Swapping side chains on a nanobody against a Streptomyces DksA C4-type domain protein

The nanobody covers a patch of short strands and loops on its target, a DksA C4-type domain-containing protein from Streptomyces. This surface mixes small hydrophobic side chains, exposed backbone and several acidic residues.

Target sequence: MLAVSERVTGLNGAPDQTIWHKPVGRIVDEWQNIACSAEEGILSPRAKEDVPIRLDRENEAWCPDCLNLHRQQRRATTQEPPR

Starting nanobody: QVQLQESGGGLVQAGGSLRLSCAKSGRTFRINIMGWFRQAPGKEREFVAAIFWYTGTTNYADSVKGRFTILRDKGMNTAYLQMNSLEPEDTAVYYCAARSSRNTKADEMDFWGQGTQVTVSS

The predicted pose of the binder on its target:
């Protein structure tokens, strides 16, 4: 899924974590809106990446709300055959 | 605005247990870490424990590893600190803290509770 990262810096020497979000719309003034929030986004986002749904790297996770929204959209698209 | 409210502090004998709670209320920004800090009289505030809000990954100060456990309940917007095998040296004011998703600075927290006293008698 095309995704944008939120970097969460660790406390007390803990490793940083990456949280993947579903982007909504284009970047405006270095701000990327994300699907899980109407009011929040990512300032100065890194480049979007095609990120697998099953993550295999440490210190990464999907935002649960963004992942749920993606799965709902994908299920609806897959279940409606083209005509 | 985010508000943090601690509860569960008190007086306990050495070897005893307490569970602290920290409820987040108010609304403006998502948080991405919640944690606990403490300050004993005449000492600087020190890190105790943190939990990454989305992954549930935890980390602890060396002085509390194996005795303290940080937990979260995302549905209740609440973090907990289970403190077991308490020692007199654990006596301090315990502060809950949270970091906004907008904050990228390491070791900085955006919101602080007012603190709850924990006193461990010998």
């Amino acid at each position: 899924m095309l995704a944008v990262s939120e970097r969460v810096t660790g406390l007390n020497g803990a490793p940083d974590q990456t949280i993947w979000h579903k982007p909504v719309g284009r970047i405006v003034d270095e701000w990327q809106n994300i699907a899980c929030s109407a009011e929040e986004g990512i300032l100065s986002p890194r480049a979007k990446e095609d990120v697998p749904i099953r993550l295999d790297r440490e210190n990464e996770a999907w935002c649960p709300d963004c992942l749920n929204l993606h799965r709902q959209q994908r299920r609806a698209t897959t279940q409606e055959p083209p005509r | 605005q985010v508000q943090l409210q601690e509860s569960g502090g008190g007086l306990v004998q050495a070897g005893g247990s307490l569970r602290l709670s920290c409820a987040k209320s108010g609304r403006t920004f998502r948080i991405n870490i919640m944690g606990w800090f403490r300050q004993a009289p005449g000492k600087e505030r020190e890190f105790v424990a943190a939990i990454f809000w989305y992954t549930g990954t935890t980390n602890y100060a060396d002085s509390v590893k194996g005795r303290f456990t940080i937990l979260r309940d995302k549905g209740m917007n609440t973090a907990y600190l289970q403190m077991n095998s308490l020692e007199p040296e654990d006596t301090a004011v315990y502060y809950c803290a949270a970091r906004s998703s907008r904050n990228t600075k390491a070791d900085e927290m955006d919101f602080w509770g007012q603190g709850t006293q924990v006193t461990v008698s010998s």

Residues are numbered sequentially along each chain, not by an antibody scheme. All structures and binding changes here come from a model's predictions, not from measurements. Each step is compared with the working design, the best so far.

1. What does R27P do in the binder's CDR1, where R27 has no steady contact with the target? Predicted affinity holds about level. Proline makes no lasting contact either, so the position seems to matter little in this design, and R27 stays.

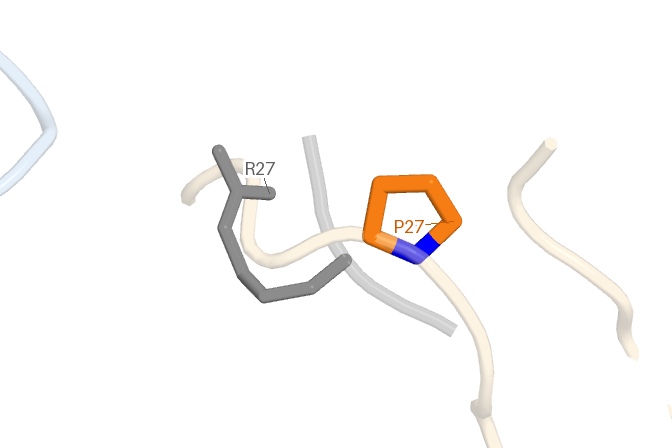
R27P, with the old binder laid onto the new pose, the old side chain gray and the new one orange; target residues, blue in these close-ups, are too distant to be drawn. Dashes in these pictures mark polar contacts in a single prediction; the description keeps to bonds found in a majority of the models.

2. What follows from F52L/R99L/S101R? F52 in CDR2 packs against the target's V8, G10 and Q17, while in CDR3, R99 hydrogen-bonds to the target's T9 and S101 to its E6. The modelled interface deteriorates sharply. No reliable pose emerges, so new contacts cannot be read, and no single swap can be blamed.

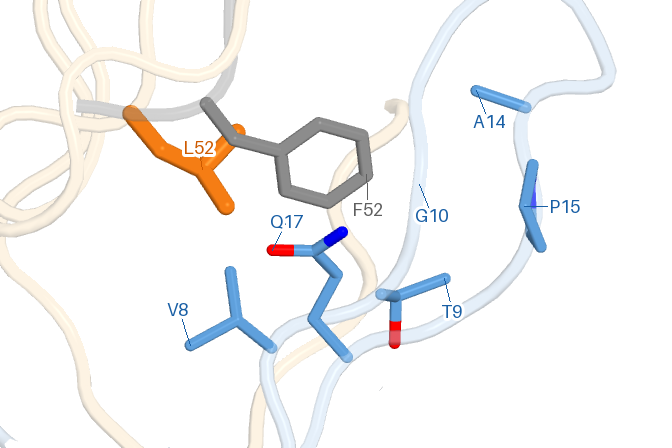
F52L beside the target's V8, G10 and Q17.

3. How does Y54F/R102S fare, given that Y54 in CDR2 rests on the target's I19 and R102 in CDR3 grazes its W31 and E39? The pair is predicted to weaken binding. It removes a hydroxyl and a positive charge, but the pose is too uncertain to show which matters.

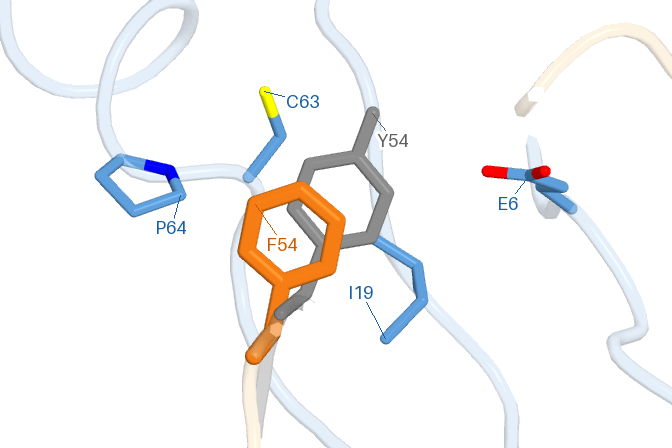
Y54F near the target's I19 and P64.

4. What about T104S, at a CDR3 threonine that only brushes the target's T9? Predicted binding is essentially unchanged. Serine brushes T9 too, suggesting that the missing methyl group contributes little. The starting sequence remains the working design.

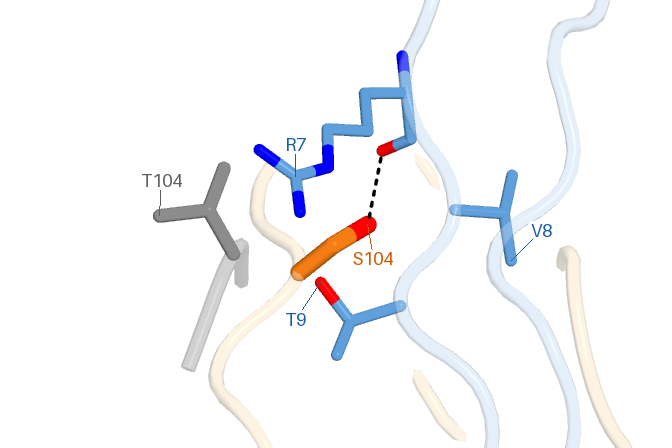
T104S next to the target's R7, V8 and T9.

5. What comes of R30K/Y54W/T57I? R30 in CDR1 forms salt bridges with the target's E6 and E40, Y54 lies against its I19, and T57 in CDR2 hydrogen-bonds to its Q17. Predicted affinity falls. W54 extends to the target's P64 and I57 packs against its Q17 and N59, but K30 makes neither salt bridge, and several hydrogen bonds disappear. The lost polar contacts may outweigh the added packing.

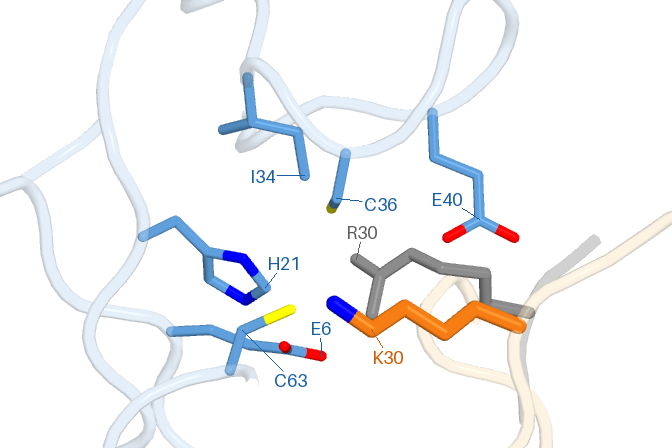
R30K near the target's E6 and E40.

6. What happens with R99E, where the binder's arginine hydrogen-bonds to both the side chain and backbone of the target's T9? The swap is predicted to destabilize the complex severely, and no dependable pose remains. Glutamate cannot donate those bonds, and its negative charge may suit this acidic target poorly.

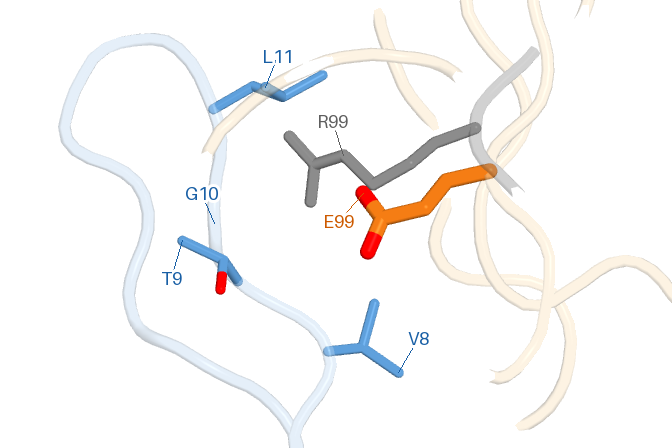
R99E beside the target's V8, T9, G10 and L11.

7. How does R99Q compare, replacing the same partner of the target's T9? The modelled interface is about as good as before. Q99 only skims the target's V8 and T9, while the binder's A106 settles against T9. Arginine's hydrogen bonds therefore look dispensable, which points to negative charge as the trouble in step 6. R99 is retained.

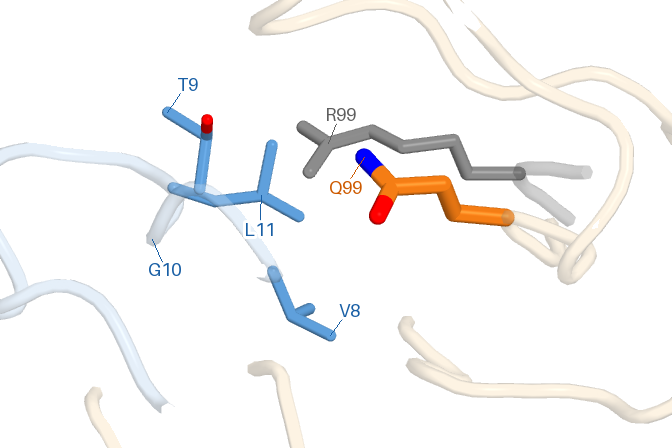
R99Q beside the target's V8, T9, G10 and L11.

8. What is the effect of I33N/T55Q? I33 in CDR1 packs against the target's V8 and L11, and T55 in CDR2 touches and hydrogen-bonds to its Q17. Together the swaps are predicted to diminish binding, and the pose becomes uncertain. A polar amide may sit badly between hydrophobic side chains, though the longer residue at 55 could also be responsible.

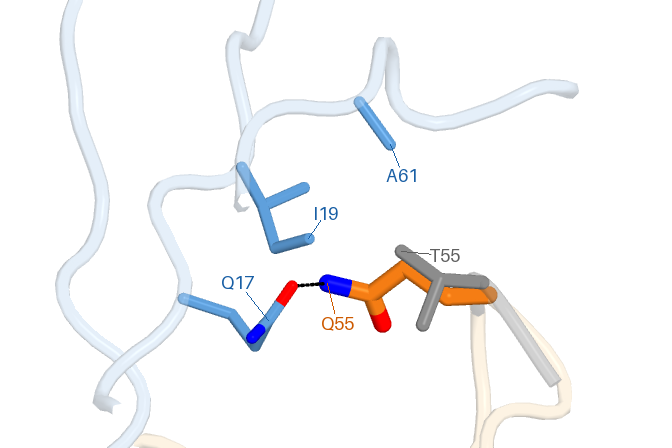
T55Q near the target's Q17, I19 and A61.

9. And what of I33V, at that same contact with the target's V8 and L11? Predicted affinity rises, and this becomes the working design. Valine touches both only lightly, and the binder's M109 leaves L11, but T55 gains packing against the target's N59 and E60, and T57 against its Q17. A smaller hydrophobic residue may let CDR2 settle closer.

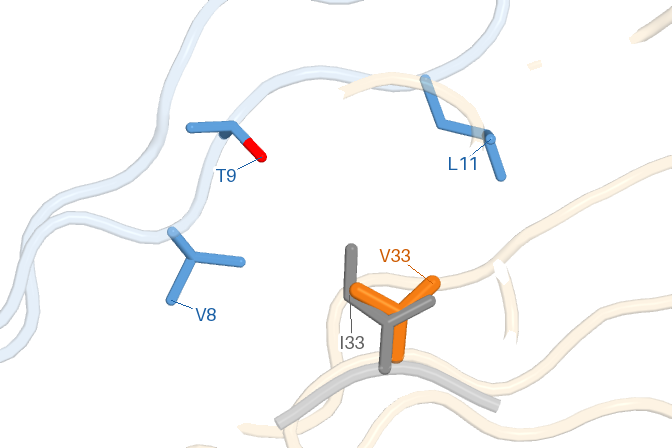
I33V facing the target's V8, T9 and L11.

10. What does T55L change, now that the binder's T55 hydrogen-bonds to the target's Q17 and packs against Q17, N59 and E60? Predicted affinity hardly moves. Leucine gives up the hydrogen bond and lies against the target's Q17, N59 and A61. CDR3 gains contacts while R30 and T57 lose some, perhaps an even trade, and T55 stays.

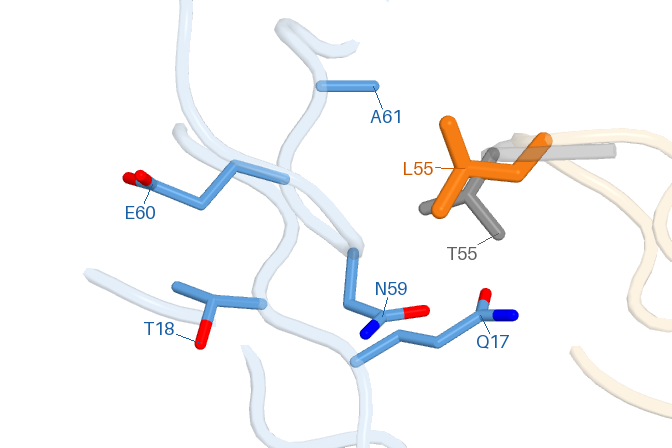
T55L among the target's Q17, N59, E60 and A61.

11. Where does F29R/N32R/T57I lead? In CDR1, F29 grazes the target's E40 and N32 rests on its V8, while T57 hydrogen-bonds to the target's Q17 and N59. The trio is predicted to strengthen binding and is carried forward. R29 bonds to the target's S37 and E40, R32 forms a salt bridge with its E6, and I57 packs against its Q17 and E58. The binder's R30 lets go of E6, but its R27 picks up the target's E39. Added positive charge plausibly suits this acidic cluster, though this step cannot separate the three swaps.

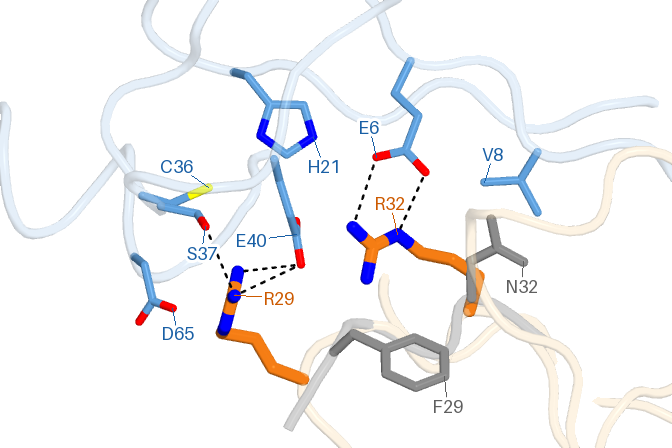
N32R and F29R near the target's E6, S37, E40 and D65.

12. What does F52V do, where the binder's ring lies across the target's V8, G10, A14 and Q17? Predicted affinity falls steeply. Valine reaches only V8, and the neighboring T55 and I57 lose some packing too. The broad ring probably fills a space over the target's glycine that a short side chain leaves empty.

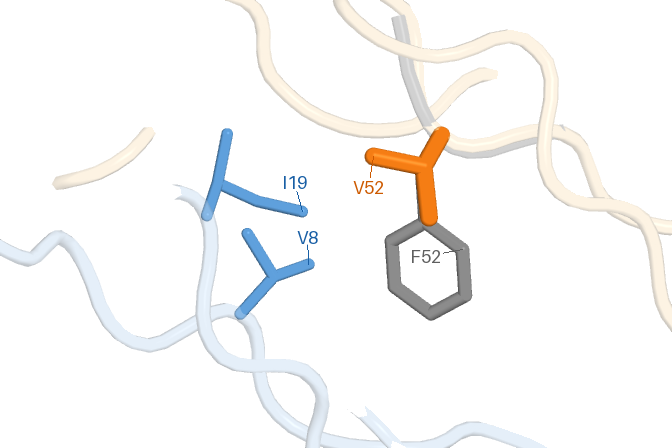
F52V, with the old binder laid onto the new pose, near the target's V8 and I19.

13. How does the design respond to R29F/T55Q? R29 bonds to the target's S37 and E40, and T55 contacts its Q17, N59 and E60. The modelled interface deteriorates greatly. F29 merely brushes the target's E39 and E40. Q55 trades the hydrogen bond to Q17 for one to the backbone of the target's T18, and I57 loses its packing. Either the lost charge or a displaced CDR2 could account for the result.

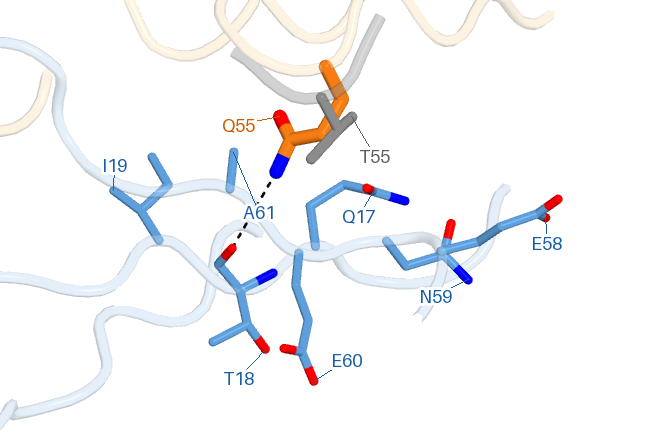
T55Q near the target's Q17, T18 and A61.

14. What results from R29W/S101D/D107I? R29 engages the target's S37 and E40, while in CDR3, S101 lightly touches its E6 and D107 its L11. The set is predicted to weaken binding substantially. None of the new residues keeps a steady contact. Removing an arginine and placing an aspartate near the target's E6 may both hurt, but neither is tested alone.

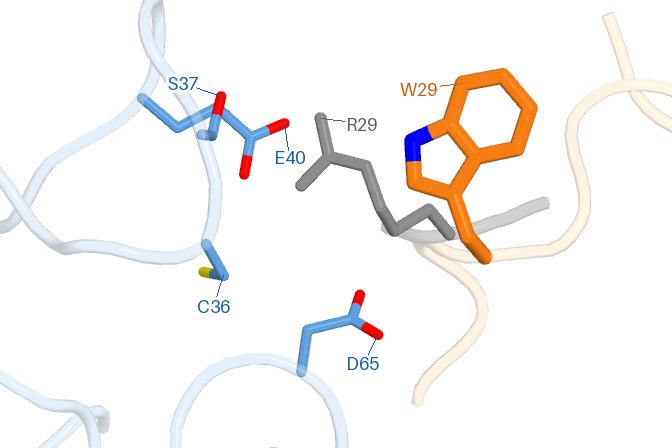
R29W near the target's S37, E40 and D65.

15. What happens with R32N, which returns asparagine to a binder position that pairs with the target's E6 and packs against its V8? This is predicted to destabilize the complex markedly. N32 still touches V8 and hydrogen-bonds to E6, but the salt bridge is gone, as is the one between the binder's R27 and the target's E39. This lone swap shows that R32 matters in the working design, probably through its charge and reach.

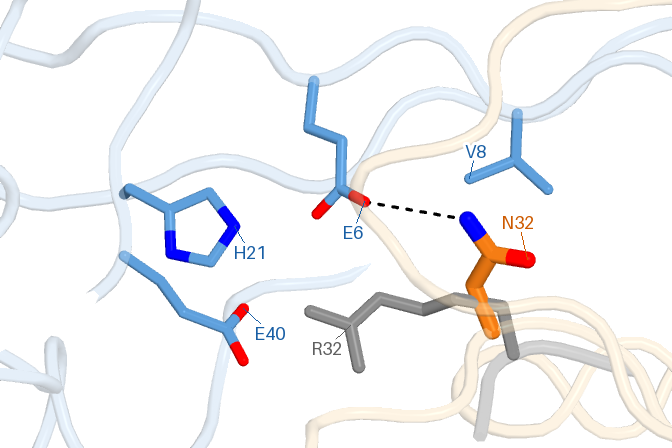
R32N beside the target's E6, V8 and E40.

16. What does I57F/D107E bring, with the binder's I57 packed against the target's Q17 and E58 and its D107 just grazing L11? The pair is predicted to boost binding and is kept. F57 keeps both contacts and adds the target's A14 and P15, while E107 hydrogen-bonds to the backbone of the target's N12. A wider ring and a longer acid may each help, but their shares are unknown.

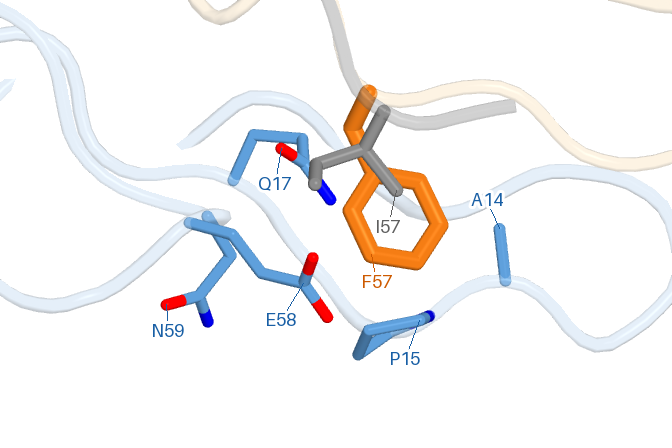
I57F against the target's A14, P15, Q17 and E58.

The best design overall comes from step 16 and differs from the start by F29R/N32R/I33V/T57F/D107E. Its predicted binding is far stronger than the starting nanobody's, and its interface is modelled with confidence.

Final nanobody: QVQLQESGGGLVQAGGSLRLSCAKSGRTRRIRVMGWFRQAPGKEREFVAAIFWYTGFTNYADSVKGRFTILRDKGMNTAYLQMNSLEPEDTAVYYCAARSSRNTKAEEMDFWGQGTQVTVSS

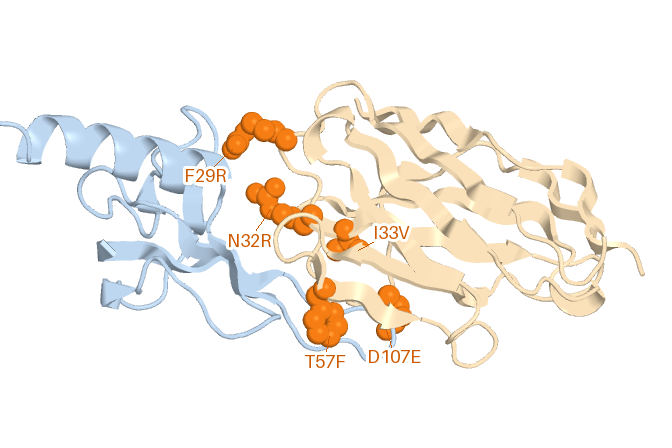
The final complex, with the target pale blue, the binder pale orange and the side chains that differ from the start as orange spheres.

The predictions favor arginines in CDR1 facing the target's acidic cluster. In the final model, the binder's R32 pairs with the target's E6 and E40, R30 with E40, and R29 with D65. The evidence is clearest for R32, the only one of these tested alone.

They also favor a large aromatic residue at binder position 52, over the target's V8 and G10, with a small hydrophobic valine at 33. Around these, the binder's F47 covers the target's L11 and N12, Y54 covers I19 and P64, T55 bonds to Q17, and F57 spreads over A14, P15, Q17 and E58. The binder's N59, R99, T104 and E107 add hydrogen bonds along the target's loop from T9 to N12.

The clearest things to avoid, as modelled, are a small residue at binder position 52, an acid at 99 and the loss of arginine at 32. Replacing R29 or R30, or placing asparagine at 33 or glutamine at 55, also looks unfavorable, though those swaps appear only in combinations.